User: I have two sequences, a target and a nanobody (VHH) meant to bind it.
Target, barstar from Phyllobacterium: MNDYQRTALIDCTGIYTIEEFFQRYLDSTNPRFPANFGRNLDALWDAIEGGGPGCPVDFDHLHFINLQQFVDELGGPDSPWYQALRRVAGDATEVKLTLSLGGTS
Starting binder: QVQLQESGGGLVQPGGSLRLSCAASGSISSYKTVGWYRQAPGKQREPVAISATYSAPSYAEPVKGRFTISRDNAQNKVYLQMNSLKPEDTAVYYCWLYDLSRREESWGQGTQVTVSS

Backbone model:
């Protein structure tokens, strides 16, 4: 059971590109220094684990939902970029990150 | 929370260089994000350079290519190398460290940089 105090629900409906994924993240979390955020997975890691640009200061958990269409556009669940995102999610400790291909859990 | 003290500021001619140093009273290894801010007279304090762990440092547009942030965890110091200085760089410069685990910022006392002919 997750006991996160503040969860950002990030609805990824209509996302087809990695740039759109990061824009939705920024729009959903209102983070620190959004203009300085590098829009890549290293920058996301720095933001959620180290407090760097893009840090979602109001949340201790990010829950991405409706990822199926985006994952399909990347080439499926075994695509290298999606697998790298899953590794970020699995390794994160300061701001937890969870991924759902569907609309919940 | 560490105490921070900047040094290396001063008066310099346009086109000159300065290296700012920020000394911490203790270990800075837990501060994964560090930076420099500046405040010109009558203006709000603004970020100049921000460095995290894996991504390249981020710089304010007016200083890109001229300023370089770095850190030395062994010596508990953060640096700002400022080259090709312009009069608009005149400001008090502040060292800043951020600890996400504690949601804490640490600020230095500031050092004056004046770029004038």
């Amino acid at each position: 059971m997750n006991d996160y105090q503040r969860t950002a629900l990030i609805d990824c409906t209509g996302i087809y590109t990695i740039e759109e994924f990061f824009q939705r993240y920024l729009d959903s979390t209102n983070p620190r220094f959004p203009a300085n955020f590098g829009r890549n997975l290293d920058a996301l890691w720095d933001a959620i684990e180290g407090g760097g640009p893009g840090c979602p200061v109001d949340f201790d958990h990010l829950h991405f939902i409706n990822l199926q269409q985006f994952v399909d556009e990347l080439g499926g669940p075994d695509s290298p970029w999606y697998q790298a995102l899953r590794r970020v999610a699995g390794d994160a400790t300061e701001v937890k990150l969870t991924l759902s291909l569907g609309g919940t859990s | 929370q560490v105490q921070l003290q900047e040094s290396g500021g001063g008066l310099v001619q346009p086109g000159g260089s300065l290296r700012l140093s920020c000394a911490a009273s203790g270990s800075i290894s837990s501060y994964k994000t560090v930076g420099w801010y500046r405040q010109a007279p009558g203006k709000q304090r603004e970020p100049v350079a921000i460095s995290a762990t894996y991504s390249a440092p981020s710089y304010a547009e007016p200083v890109k290519g001229r300023f370089t942030i770095s850190r030395d965890n062994a010596q508990n110091k953060v640096y700002l190398q400022m080259n090709s200085l312009k009069p608009e760089d005149t400001a008090v410069y502040y060292c800043w460290l951020y600890d996400l685990s504690r949601r804490e910022e640490s600020w230095g006392q500031g050092t004056q940089v004046t770029v004038s002919s």
Where on the target does the binder sit?

Model: On a site built from a helical stretch (N36, W45, D46, I48, E49, G50) and nearby loops (R32, F33, G51 to P53, C55 to V57, F59, D60, E94, V95). Barstar is the natural inhibitor of the ribonuclease barnase. Both chains are numbered sequentially, not by an antibody scheme. Every structure and every effect on binding described here is the output of a prediction model; nothing has been measured at the bench.

In the starting pose, the binder's second CDR (I50 to S58) lies along D46 and N36, and its third (W96 to E105) reaches R32, G51 and E94. We take one variant at a time, each against the best design so far, the baseline.

User: If S55E and S58Y were made together, would binding suffer?

Model: Yes, the prediction is much weaker binding, so the baseline stays. S55 hydrogen-bonds to the target's D46 through both backbone and side chain, and S58 hydrogen-bonds to N36 and packs against it. With E55 and Y58, the model finds no pose it trusts. A likely factor is that E55 puts a negative charge beside the acidic D46.

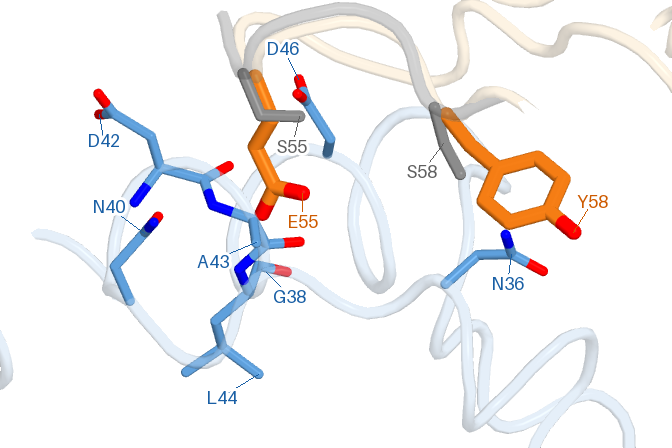
S55E and S58Y laid onto the earlier pose, near target residues N36 and D46 (old side chains gray, new ones orange, target residues blue). These views use one predicted model apiece and draw its polar contacts as dashes; the text goes by what most predictions agree on, which may be fewer bonds.

User: Hypothetically, would T53R, S58A and Y98F make the binder worse or better?

Model: Better, by prediction, and this variant becomes the baseline. R53 pairs backbone to backbone with the target's G50 and packs on it, where T53 had a backbone bond to D46. A58 still packs on N36 without the serine's hydrogen bond. F98 rests on C55 and V57, whereas Y98 touched R32 and G51. Elsewhere, the binder's K32 gains a salt bridge with E94, while T33 loses its hydrogen bonds to the backbone of G50 and G52. F98, lacking a hydroxyl, probably suits its nonpolar neighbors, but the three mutations can't be credited separately.

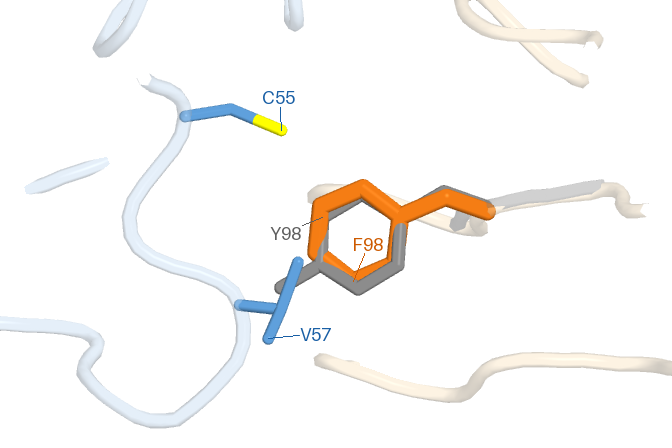
Y98F beside target residues C55 and V57.

User: Should the variant with F98W and E105L be considered a downgrade from the baseline?

Model: Yes, a large predicted downgrade, and the baseline is kept. F98 packs on the target's C55 and V57; E105 forms a salt bridge with R32 and also touches V57. Neither replacement ends up in a reliable pose. L105 has no charge to offer R32, which may be part of the trouble.

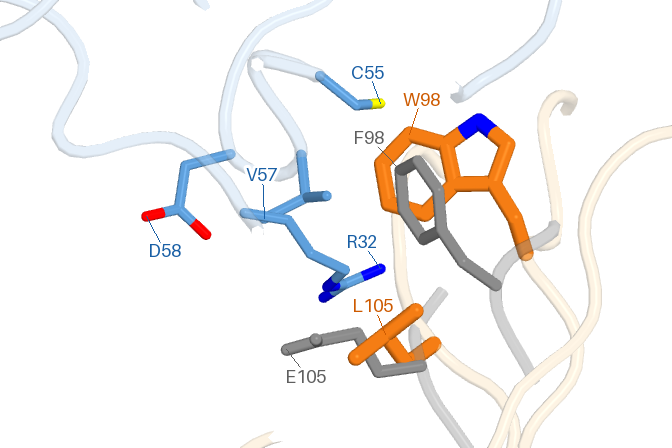
F98W and E105L near target residues R32, C55 and V57.

User: How would you classify the effect of A58I with F98Y: increased, decreased or unchanged binding?

Model: Decreased, and strongly, according to the model; the baseline doesn't change. A58 is a small side chain against the target's N36, and F98 sits on C55 and V57. The variant gives no dependable placement for either new residue. I58 is bulkier, and Y98 brings back a polar hydroxyl near a nonpolar patch; either could plausibly hurt.

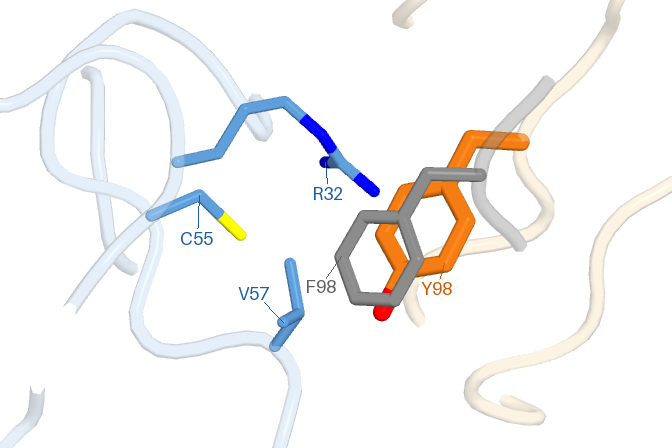
F98Y near target residues R32, C55 and V57.

User: What would be the impact of Y54R, L100D and S101A on binding?

Model: Very negative, most likely, so the baseline stands. Y54 packs on the target's E49 and G50, L100 on E49, G50 and E94, and S101 hydrogen-bonds to E94. All three contacts lose their trusted geometry. The clearest suspect is D100, an acid placed between two target acids, E49 and E94.

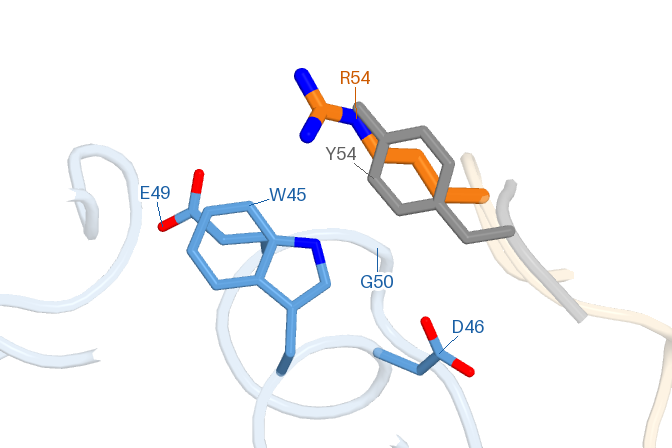
Y54R near target residues W45, D46, E49 and G50.

User: Is it true that L100V plus E105S would leave binding unaffected?

Model: No, it would drop sharply in the model, and the baseline remains. V100 keeps only the packing on E94, losing the target's E49 and G50. S105 just grazes R32, without the salt bridge or the contact with V57. New contacts from the binder's Y37 to R32 and Y54 to D46 evidently don't compensate. A shorter side chain at 100 and a missing charge at 105 both fit the result.

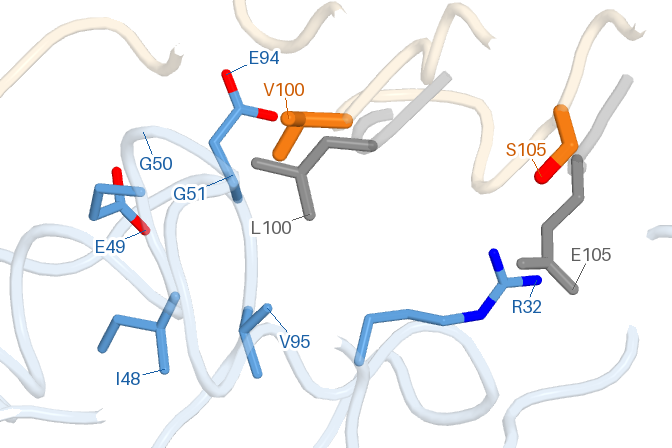
L100V and E105S near target residues R32, E49, G50 and E94.

User: If A52H and F98I were made, would binding suffer?

Model: Yes, severely, by prediction; the baseline carries on. A52 lies lightly against the target's G50, G51 and G52, while F98 packs on C55 and V57. Neither H52 nor I98 gets a believable position. Histidine is far larger than alanine, so crowding at 52 is a reasonable guess, though I98 also gives up the aromatic ring.

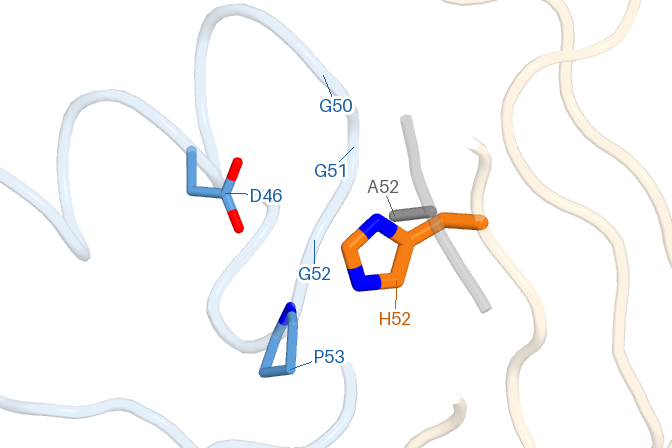
A52H near target residues D46, G50, G51, G52 and P53.

User: Would Y54F with R103E make the binder worse or better?

Model: Much worse, the model suggests, so neither mutation is kept. F54 actually spreads over more of the target, touching W45 and D46 as well as E49 and G50. R103, however, hydrogen-bonds to the backbone of F59 and E94 and packs on D60; E103 loses those bonds and sets like charge against D60. That repulsion is the probable problem. The binder's K32 also loses its contacts with E49 and G50.

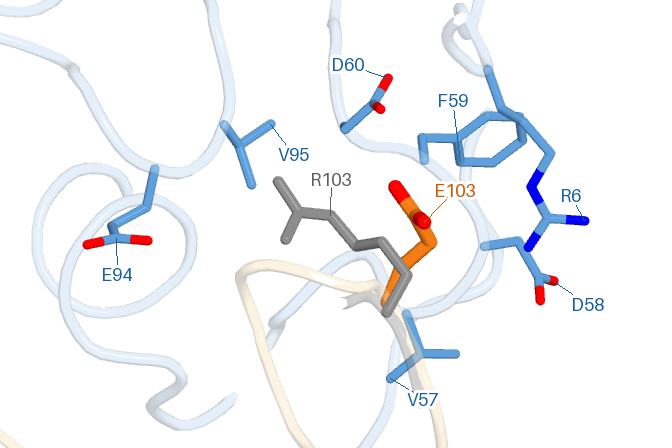
R103E near target residues V57, F59, D60 and E94.

User: And Y54F with R103M: a downgrade from the baseline?

Model: No, a predicted upgrade, and the new baseline. F54 makes the same broad contacts as in the previous variant. M103 gives up the arginine's hydrogen bonds but packs on the target's V57, F59, D60 and V95. Since the two variants differ only at 103, methionine is clearly favored over glutamate there, plausibly because it is uncharged and flexible enough to cover a mostly nonpolar surface. The gain over R103 can't be separated from Y54F.

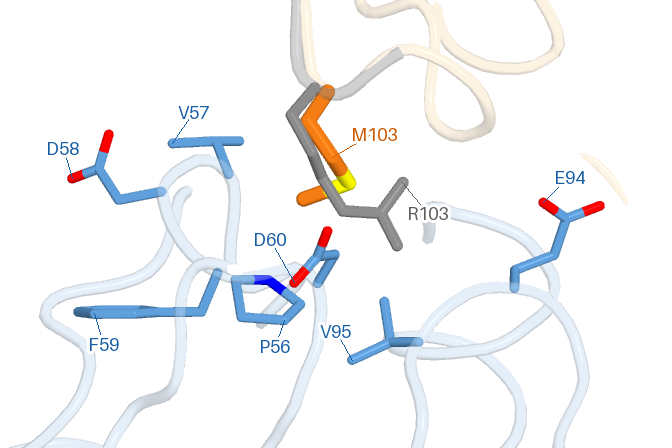
R103M near target residues V57, F59, D60 and V95.

User: Classify F54H, F98K and E105Y together: increased, decreased or unchanged binding?

Model: Decreased, by a wide predicted margin; the baseline holds. F54 packs along the target's W45, D46, E49 and G50, F98 on C55 and V57, and E105 pairs with R32. None of the replacements gets a settled pose. K98 would bring a charge to a nonpolar spot, and Y105 can't form the salt bridge; these are likely contributors, not proven ones.

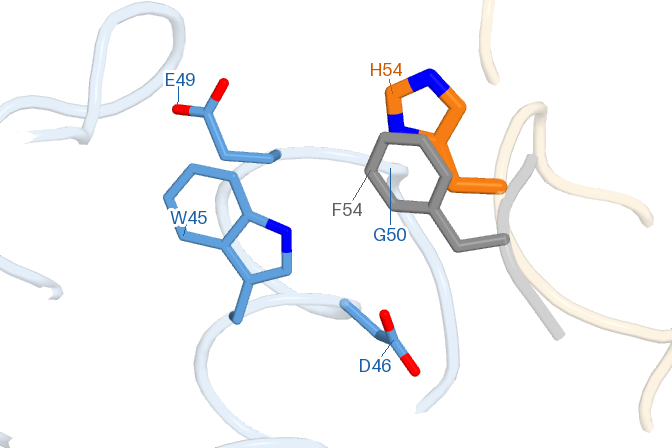
F54H near target residues W45, D46, E49 and G50.

User: How would you describe the impact of I50L, F98W and S101R?

Model: Negative, most likely, though short of a collapse, and the baseline is unchanged. L50 keeps the isoleucine's contacts with the target's F33, G52 and P53. W98 covers more, adding G51 and P56 to C55 and V57, and R101 replaces a hydrogen bond to E94 with a salt bridge. Yet the binder's W96 loses F33, and L100 loses E49 and G50. Those losses may outweigh the local gains.

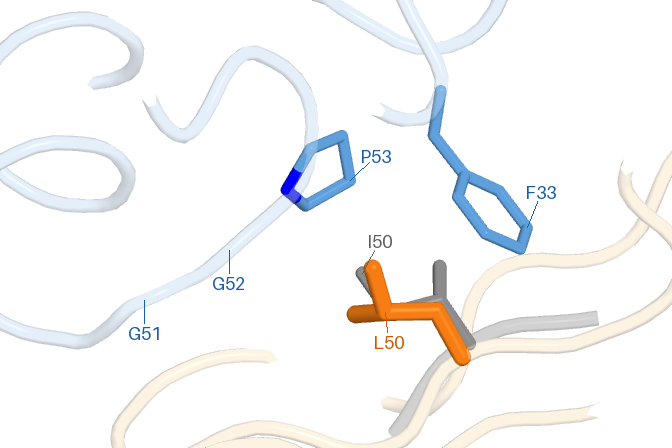
I50L near target residues F33, G51, G52 and P53.

User: Would K32I and S101P leave binding unaffected?

Model: No, it would rise in the prediction, and both mutations join the baseline. The contacts don't explain why. K32 has a salt bridge with the target's E94, and I32 makes no steady contact at all; S101 hydrogen-bonds to E94, and P101 only brushes it. The binder's I50 also loses G52. What the result does suggest is that those two polar links to E94 are dispensable.

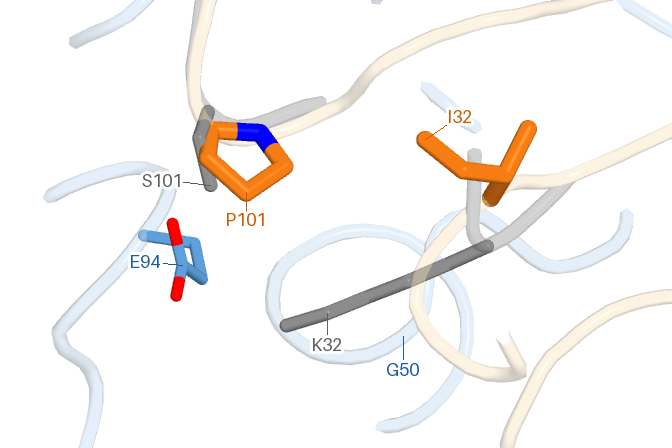
K32I and S101P near target residues G50 and E94.

User: If S55F and F98D were made, would binding suffer?

Model: Yes, heavily, in the model's view, and the baseline survives. By now S55 only skims the target's D46, G52 and P53, while F98 still packs on C55 and V57. Neither new residue is placed with any certainty. D98 sets a negative charge on a nonpolar patch, a probable cause, but the bulk of F55 may matter too.

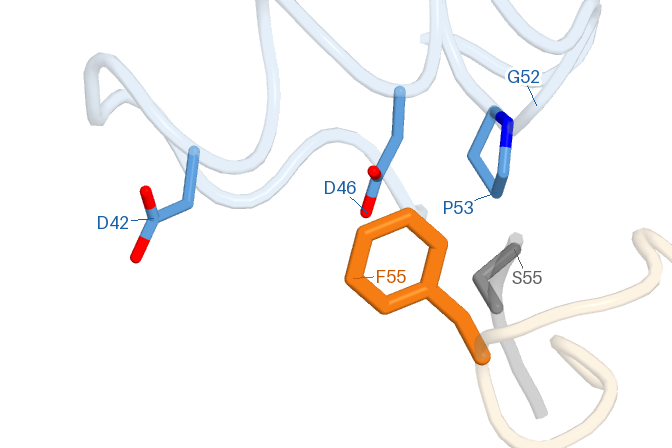
S55F laid onto the earlier pose, near target residues D46, G52 and P53.

User: Would R53K, F54P and A58Y make the binder worse or better?

Model: Far worse, by prediction; the baseline is retained. The whole binder shifts. K53 and P54 leave the target's G50 and E49 and lightly touch Y4 and Q5, while Y58 leaves N36 to pack on L9 and I65 and hydrogen-bond to N66. Tyrosine is much larger than alanine, so it may not fit against N36, but the three changes can't be untangled.

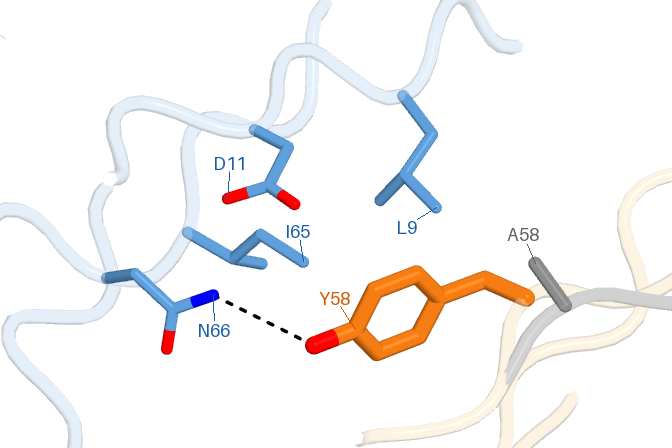
A58Y in its shifted pose, near target residues L9, I65 and N66.

User: Is the variant with T33I and R53N a downgrade?

Model: Yes, a big one as predicted, so the baseline is left alone. T33's side chain hydrogen-bonds to the backbone of the target's G51; I33 still packs there but has no polar group to make that bond, which probably costs something. N53 stays on G50 and even bonds to its backbone. The binder's L100 loses E49.

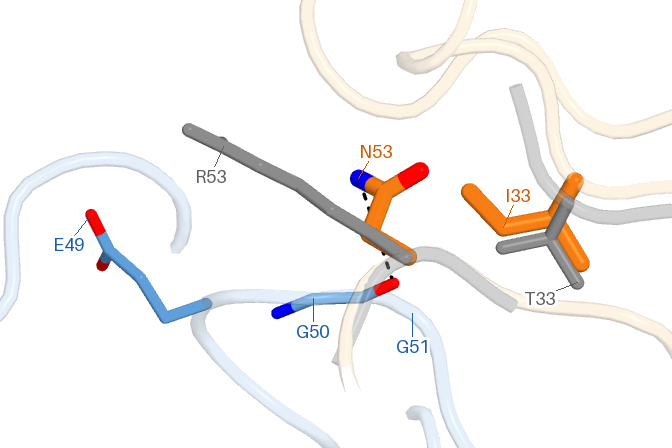
T33I and R53N near target residues E49, G50 and G51.

User: W96Y with F98M: increased, decreased or unchanged?

Model: Decreased, with a large predicted loss; the baseline persists. W96 packs on the target's R32 and F33, but Y96 merely grazes R32 and V57. M98 keeps its hold on C55 and V57. The binder's I50 loses P53, and L100 loses G50 and E94. The smaller ring at 96 likely covers too little, though M98 may share the blame.

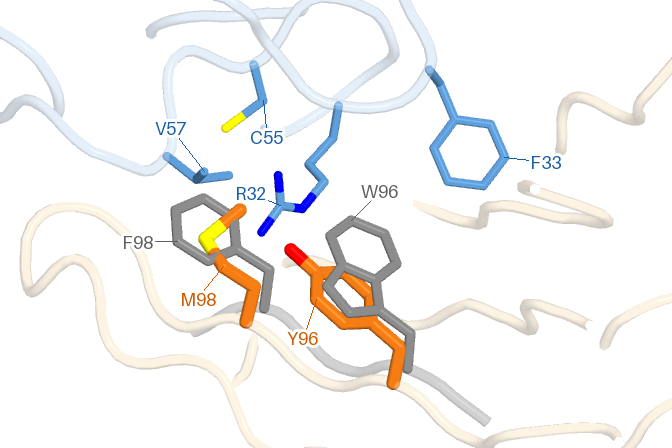
W96Y and F98M near target residues R32, F33, C55 and V57.

User: What is the impact of F54L with S55N?

Model: Negligible, most likely: binding is predicted to be about the same, and the baseline keeps its place. L54 packs on the target's D46, E49 and G50, so a nonpolar side chain still covers that area. N55 hydrogen-bonds to D46, which S55 only skims. R53 trades its packing on G50 for a hydrogen bond to the backbone of E49. The gains and losses seem to balance.

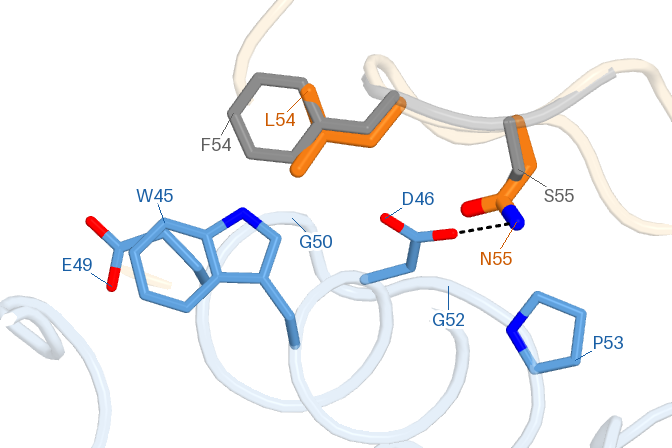
F54L and S55N near target residues W45, D46, E49 and G50.

User: Would S55Q and Y59W leave binding unaffected?

Model: No, it would drop, the model indicates, and the baseline is not replaced. The contacts give no reason. Q55 gains a hydrogen bond to the target's D46 and packs on it, and W59 keeps the backbone hydrogen bond to N36 that Y59 makes.

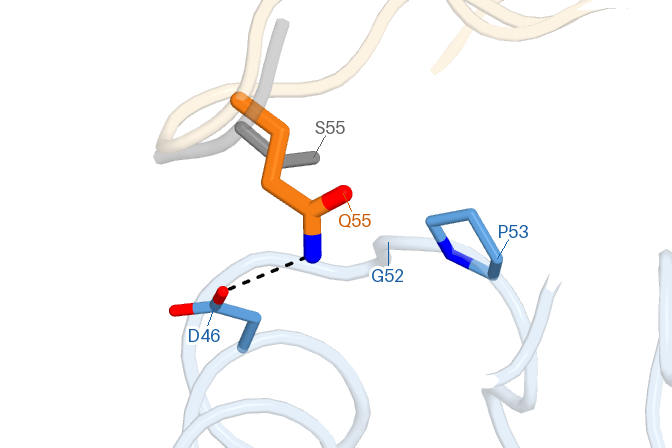
S55Q near target residues D46, G52 and P53.

User: If T33E, R53Q and L100E were made, would binding suffer?

Model: Yes, badly, by prediction, and the baseline is still the best. T33 bonds to the backbone of the target's G51, R53 packs on G50, and L100 on E49, G50 and E94. No replacement finds a convincing pose. E100 would bring an acid up to E49 and E94, so repulsion is a fair inference.

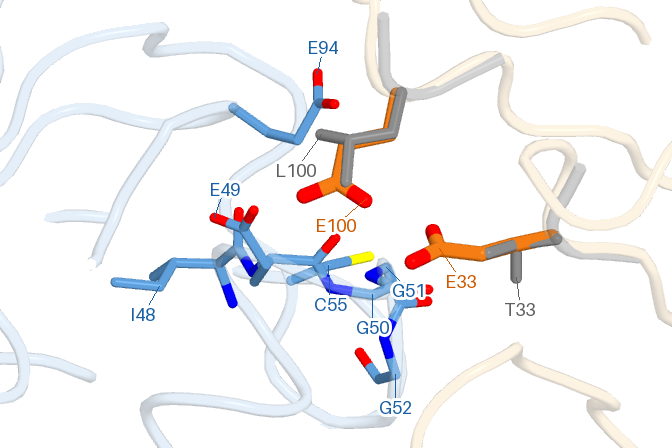
T33E and L100E laid onto the earlier pose, near target residues E49, G50, G51 and E94.

User: So which design comes out best?

Model: The one carrying K32I, T53R, Y54F, S58A, Y98F, S101P and R103M, predicted to bind far better than the start.
Final design: QVQLQESGGGLVQPGGSLRLSCAASGSISSYITVGWYRQAPGKQREPVAISARFSAPAYAEPVKGRFTISRDNAQNKVYLQMNSLKPEDTAVYYCWLFDLPRMEESWGQGTQVTVSS

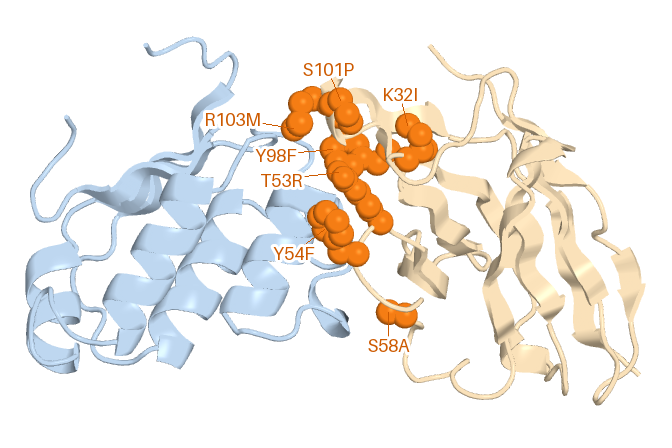
The whole final complex, target pale blue and binder pale orange, with the side chains that differ from the start as orange spheres.

User: What does this target want from a binder, then?

Model: The predictions favor a mostly nonpolar surface with a few well-placed polar links. Most mutations were tested in combination, so most of these lessons are tentative.

At 98, keep phenylalanine on the target's C55 and V57; every variant replacing it is predicted to do worse. At 96, tryptophan covers R32 and F33 better than tyrosine. At 100, leucine suits E49, G50 and E94, while variants with valine or an acid fall behind. At 103, methionine fits V57, F59 and D60, and its advantage over glutamate is the best isolated result here. At 54, phenylalanine works, and leucine appears tolerable.

For polar links, keep E105 for its salt bridge with R32 and T33 for its bond to the backbone of G51. R53 sits well on G50, though its own share of the gain is unknown. Links to E94 from 32 and 101 look optional.

Keep 58 small: alanine packs on N36, and the variants with isoleucine or tyrosine fare much worse. A small residue also looks safest at 52. At 55, serine or asparagine seems acceptable, while variants with glutamate, phenylalanine or glutamine lose ground.

Above all, avoid adding acids near D46, E49, D60 and E94, charges against C55 and V57, and bulk beside N36.